# Design review: a minibinder against a Pseudonocardia anti-sigma factor antagonist

The target was the anti-sigma factor antagonist from Pseudonocardia.

Target sequence: MSVLSSPASRGPSRPGGLDTSLTRPAPGVHVLVVDGEVDTLTAPTLGEALGALLEQEPTDAVAAVDLDGVGFLASSGLAVLIRAAHRAEAQGRALHLLGGSRAVTRPLEVTGSDRLFTLLPGLDELLGRVHGDRSTGRVRRPD

Starting binder: GEEEVEEEIDEWRREFIEEGEREIARARREGEEAEEDAEFLLGLKLYLLREIRQMPLREKRRYLRILRRARRRAGEDPKRFVREVFEGIARLQ

Folding the sequences together gives this model.
Amino acid sequence: MSVLSSPASRGPSRPGGLDTSLTRPAPGVHVLVVDGEVDTLTAPTLGEALGALLEQEPTDAVAAVDLDGVGFLASSGLAVLIRAAHRAEAQGRALHLLGGSRAVTRPLEVTGSDRLFTLLPGLDELLGRVHGDRSTGRVRRPD
Amino acid sequence: GEEEVEEEIDEWRREFIEEGEREIARARREGEEAEEDAEFLLGLKLYLLREIRQMPLREKRRYLRILRRARRRAGEDPKRFVREVFEGIARLQ
């Protein structure tokens, strides 16, 4: 009955559902907001959304994924995120991960994958880093 | 040839399952979080093998070399094994 496979139009009203929304909270900052569960069924949707995030212009903009709404991250979801991190690195970019409960941070820690990302508690911290970098005036390093 | 590569993938799958079941059982004694971590690590390794199996022969060989190297460096330490694998994959670019 799903006429439209809109990835960003609804909250997770279905068991195992995943919604994504690409946002631009500030100039040069793009954030993919993810809500729901990432498992074998939904991981391809996340992968597609990550591709769209990394294709946003300008390509040197800050790219982030907000995982605060993710209640479950299966190994397939982690693998998709790892591939996105490698794609970002090939572009000369860092991929930031925002938020996330223990359901997200634990998989990253147990696999050692946390070092592939810049982990921040949330959007406020990301925007503070972007503002701070511009205030020092010397930086184009997402240190 | 290709038969040797497929046989090696089957062997890795058997080993991952056997090792994973032991680690899950051991982790269960430590608590629910440890058990979930062990289950996650096994799932990630099996998912990787599924992806490898769908690759062209040349790529399968490259990934299997990564697995062999990771085993040599990590031994039976499952966390170190996974880290060594992903470090090797990252170098393939």

Every structure and binding outcome described here was computed, not measured.

## 1. E18R, G31S, G43E, Y63R

The mutant combining E18R, G31S, G43E and Y63R was predicted to bind far better than the starting design and became the template. Of these positions, only 43 reached the target, grazing S75 before and after. Binder F40 gained a backbone hydrogen bond to target S75, while binder E36 lost its salt bridge to target R106. Replacing G43 may have steadied helix 2, but no replacement was tested alone.

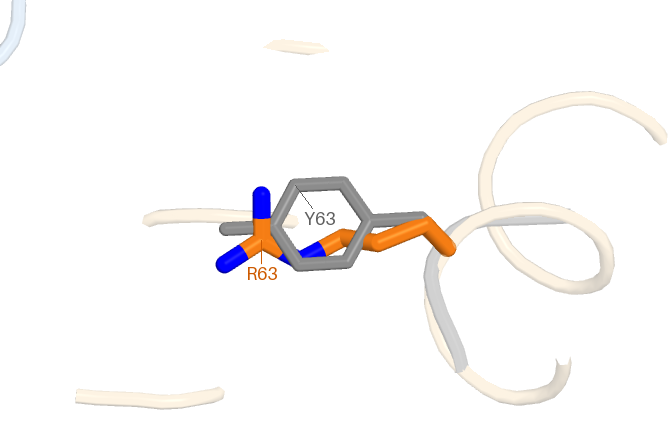
Y63R, with the old binder laid onto the new pose, the old side chain gray and the new orange; target residues, otherwise blue, are too distant to appear. Here and below, any dashes link polar atoms that lie close in one sampled model; only those that persist from model to model count as bonds in the text.

## 2. W12L

With W12L, computed binding rose sharply, and this mutant became the template. Neither side chain at this helix 1 position made steady target contact, but binder K79 gained packing against target G112, and binder F86 against target R83. The smaller leucine may have let the binder's helices settle differently.

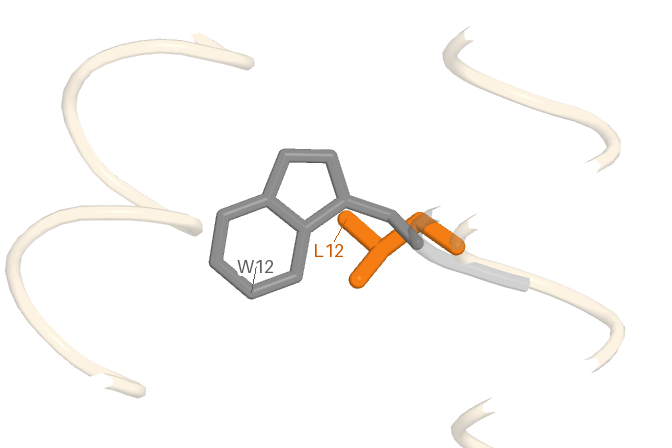
W12L, with no target residue close enough to draw.

## 3. E43D, L44F, F86L, E87N

The calculation disfavored E43D, L44F, F86L and E87N together. Binder D43 hydrogen-bonded to target S75, and F44 reached beyond that serine to target L78, A79 and T111. However, binder L86 kept only target I82, giving up A79 and R83, and binder F40 lost its backbone hydrogen bond. The losses apparently outweighed the added packing.

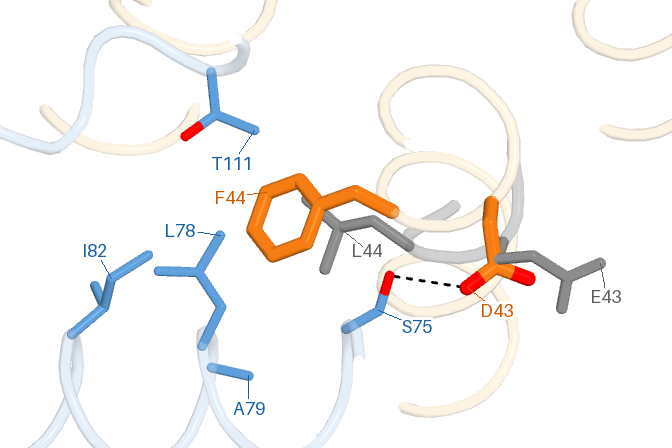
L44F and E43D with target S75, L78, A79, I82 and T111.

## 4. D37N, E43Y, K79R, E87M

The mutant carrying D37N, E43Y, K79R and E87M was predicted to bind far worse, and could not be placed reliably on the target. In the template, D37 paired with target R106, and K79 lay against target V110, T111 and G112. Neutralizing D37 was one plausible cause.

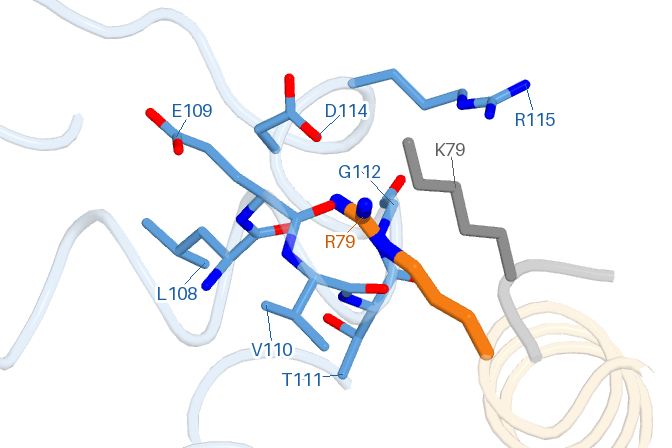
K79R, laid onto the template's pose, with target residues including V110, T111 and G112.

## 5. E33W, D37W, F40N, K79Y

After E33W, D37W, F40N and K79Y, computed binding fell steeply, with no dependable binding geometry. The replacements removed the acids that had paired with target R102 and R106, along with the ring that had sat among target A74, S75, L78, P107 and T111. A small, polar asparagine probably suited that largely nonpolar patch poorly.

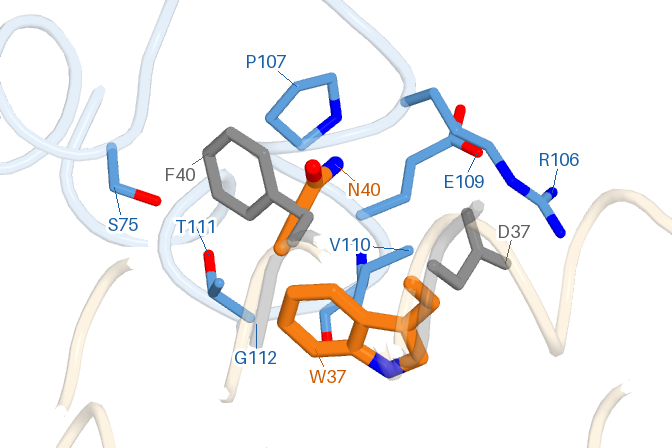
F40N and D37W, overlaid on the template's pose, with target residues including S75, R106, P107 and V110.

## 6. E35F, R61K, F86W, A90G

Together, E35F, R61K, F86W and A90G were strongly disfavored. Binder positions 35 and 61 had no steady target contact in either form. Binder W86 kept target A79 and I82 but traded R83 for H86, which binder position 90 no longer touched. The bulkier ring may have fitted poorly, or glycine may have loosened helix 4.

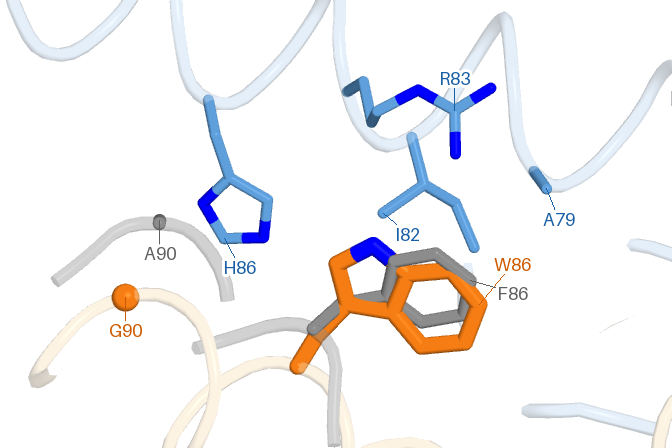
F86W and A90G with target A79, I82, R83 and H86.

## 7. E33Q, D37R, F86I, E87D

Combining E33Q, D37R, F86I and E87D sent computed binding far down. The salt bridges to target R102 and R106 disappeared, and binder I86 met target L116 instead of A79, I82 and R83. A new salt bridge from binder D87 to target R115 evidently did not compensate.

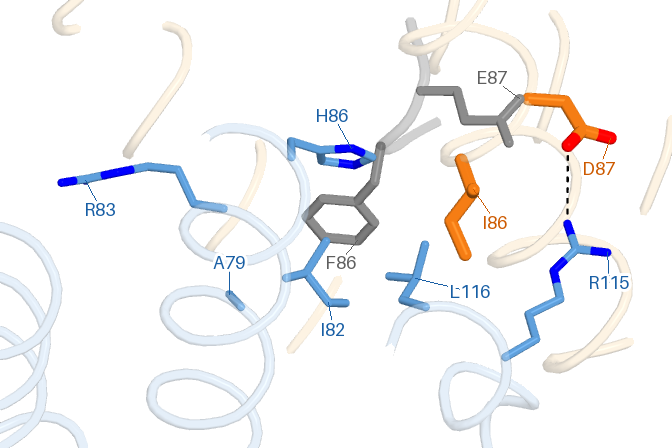
F86I and E87D with target A79, I82, R83, H86, R115 and L116.

## 8. E59D

E59D left computed binding essentially unchanged and was not kept. The replacement shortened a helix 3 side chain while preserving its charge, and neither acid engaged the target steadily.

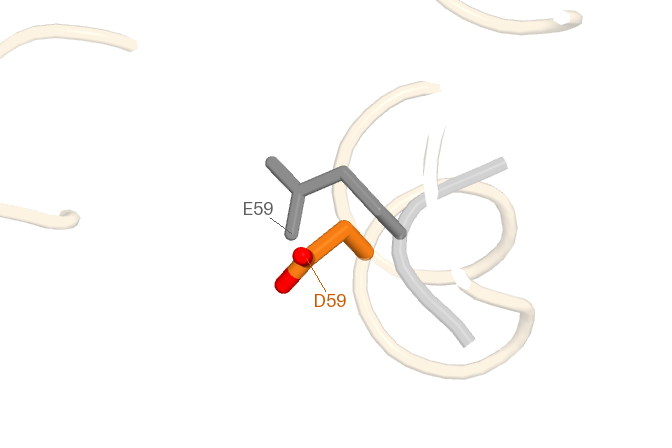
E59D, with no target residue in drawing range.

## 9. R14E

The R14E mutant was predicted to bind about as well as the template, which was retained. Position 14 on helix 1 made no lasting target contact with either charge. The binder's R83 gained packing against target R115, without apparent benefit.

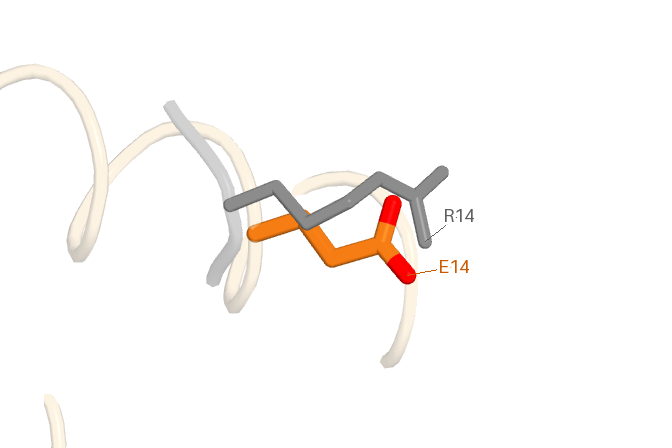
R14E, with no target residue near enough to show.

## 10. R13E

The calculation neither favored nor disfavored R13E, so the template stood. This charge reversal also lay outside the interface, suggesting that charge on this stretch of helix 1 mattered little.

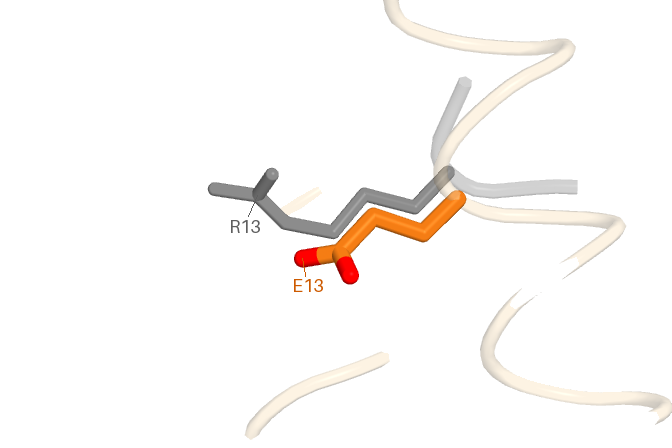
R13E, with the target too distant to draw.

## 11. Y47N

Y47N was predicted to bind far worse. The tyrosine had rested on target S76 and A79, whereas asparagine only brushed S75. The binder shifted: its E51 gained hydrogen bonds to target T40 and S75, but its F40 lost hold of target A74 and S75. The large ring probably helped seat helix 2 by covering small target side chains.

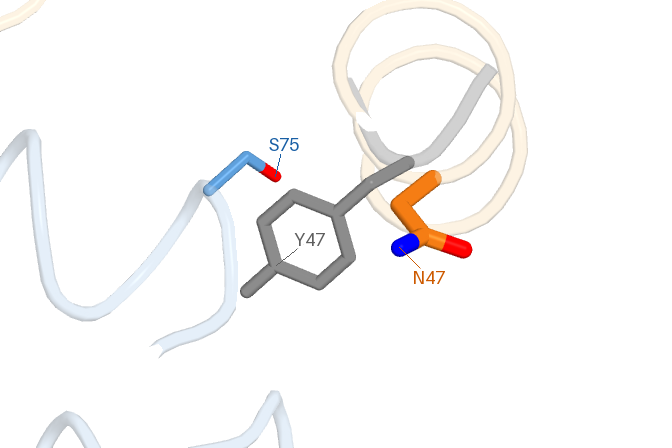
Y47N with target S75, the old binder laid onto the new pose.

## 12. F86Y

With F86Y, computed binding dropped sharply. Tyrosine still contacted target A79 and I82, but no longer R83. Since only a hydroxyl had been added, the site appeared to tolerate little extra length or polarity at the ring's tip.

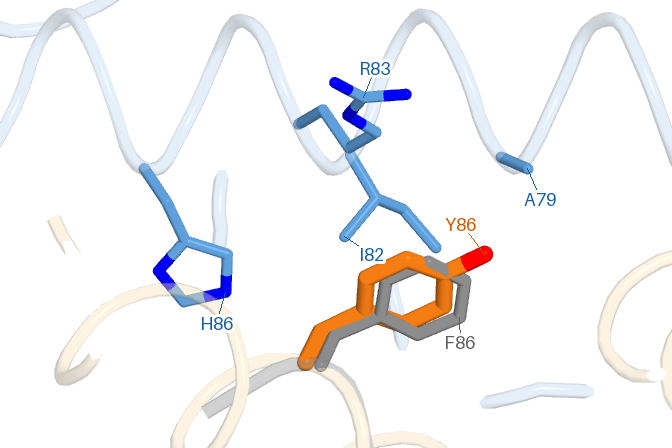
F86Y with target A79, I82, R83 and H86.

## 13. F40Q, Y47D, R50E, E87R

The calculation strongly disfavored the mutant with F40Q, Y47D, R50E and E87R, which adopted a different pose. Binder Q40 lay against target R106 instead of the phenylalanine's broad patch, and D47 only skimmed target A74 and S75. Binder E50 and R87 made no steady contact. Losing both aromatic rings probably unseated helix 2.

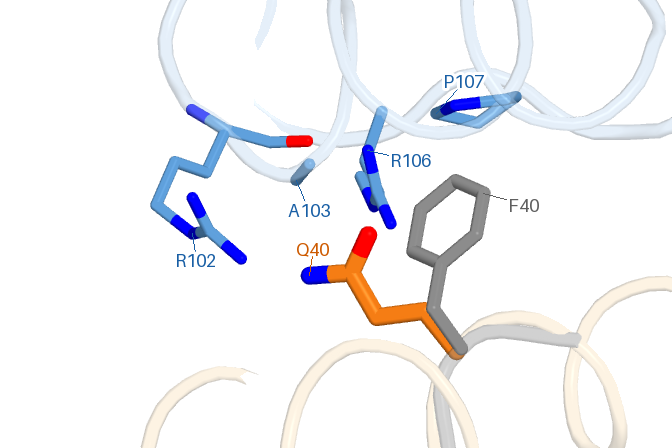
F40Q with target R102, A103, R106 and P107, the old binder laid onto the new pose.

## 14. F86L

F86L on its own was predicted to bind far worse. Leucine kept target I82 but exchanged A79 and R83 for S75 and L78. The pose shifted, and binder K79 came away from target V110 and T111. Hydrophobicity alone seemed insufficient here, and phenylalanine's flat shape and reach probably mattered too.

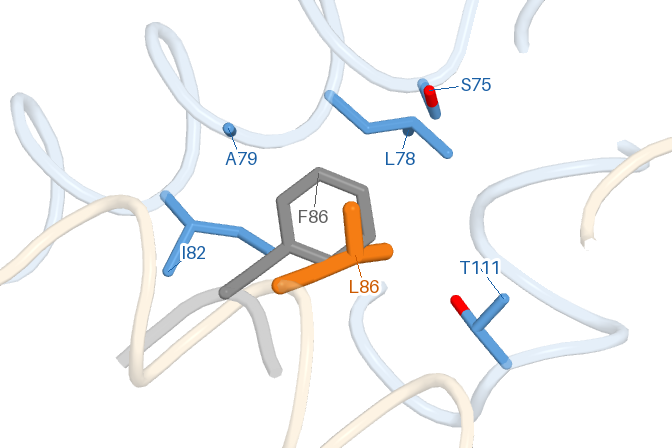
F86L with target S75, L78, A79, I82 and T111, the old binder laid onto the new pose.

## 15. E33Y, F40Y, L41F, A90T

Computed binding went down greatly with E33Y, F40Y, L41F and A90T, and no reliable complex emerged. The mutant lacked the acid that had paired with target R102, and had larger side chains where the template met target L78, V110 and H86. Crowding was possible, but there were no contacts to confirm it.

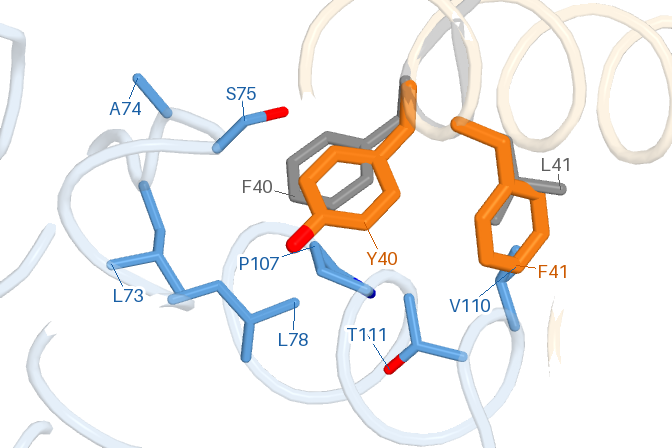
F40Y and L41F, laid onto the template's pose, with target residues including S75, L78, P107 and V110.

## 16. F40M, V82T, F86S, E87F

The replacements F40M, V82T, F86S and E87F were heavily disfavored as a set. Binder M40 kept target P107 and S75, including the backbone hydrogen bond, but lost A74, L78 and T111. Binder T82 hydrogen-bonded to the backbone of target T111, and binder S86 to target H86. These polar contacts apparently could not replace the lost aromatic packing.

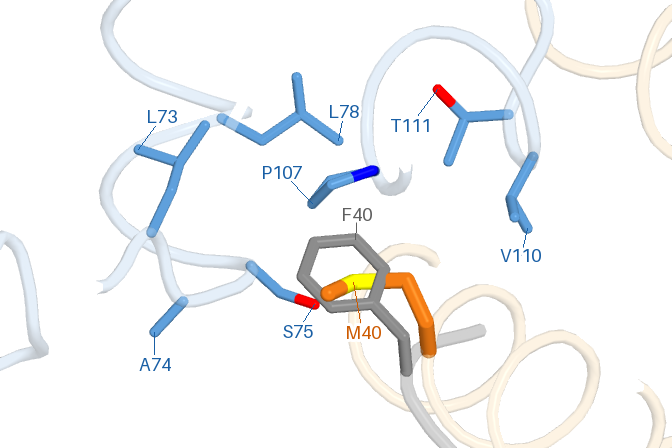
F40M with target residues including A74, S75, L78, P107 and T111.

## 17. D37E

The D37E mutant was predicted to bind far worse. Glutamate still touched target V110 but lost both the packing and the salt bridge with target R106. With charge unchanged, the extra methylene probably put the carboxylate out of position.

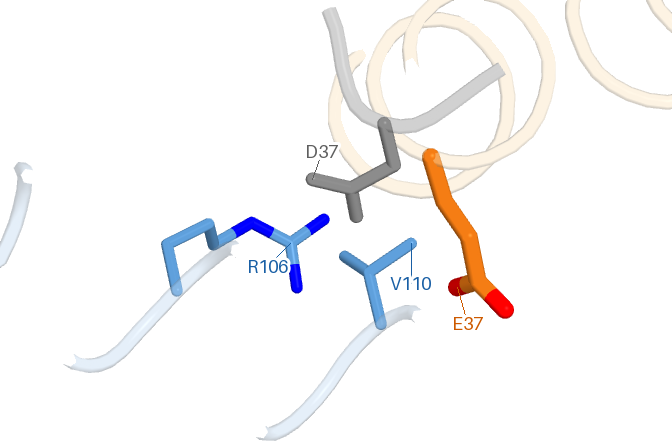
D37E with target R106 and V110.

## The resulting design

The best design was mutant 2, carrying W12L, E18R, G31S, G43E and Y63R. It was predicted to bind far better than the start, and its interface was modelled with confidence.

Final binder: GEEEVEEEIDELRREFIREGEREIARARRESEEAEEDAEFLLELKLYLLREIRQMPLREKRRRLRILRRARRRAGEDPKRFVREVFEGIARLQ

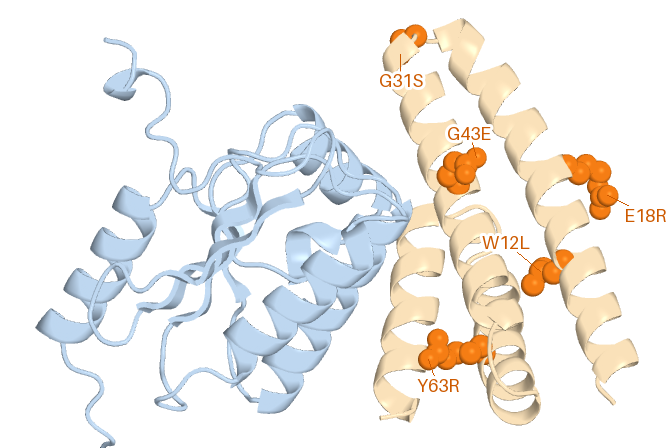
The whole final complex, with the target pale blue, the binder pale orange and side chains that differ from the start as orange spheres.

## What this target wanted from a binder

The predictions favored aromatic packing from binder helices 2 and 4. Binder F40 sat among target A74, S75, L78, P107 and T111, Y47 covered target S76 and A79, and F86 met target A79, I82 and R83. Single replacements supported tyrosine over asparagine at 47, and phenylalanine over tyrosine or leucine at 86. The case for F40 rested on its contacts and on combined mutants. Binder L41, L44, K79, V82 and A90 supplied the surrounding packing, though none was tested alone.

The favored design also set acids against target arginines: binder E33 with R102, D37 with R106 and E51 with R83. Only position 37 was changed in isolation, and there the shorter aspartate was strongly preferred.

The calculations argued against altering the aromatic residues or D37, even in exchange for new hydrogen bonds or salt bridges. The predicted gains came with the main contact residues intact, from W12L and from a group of replacements at or beyond the edge of the interface.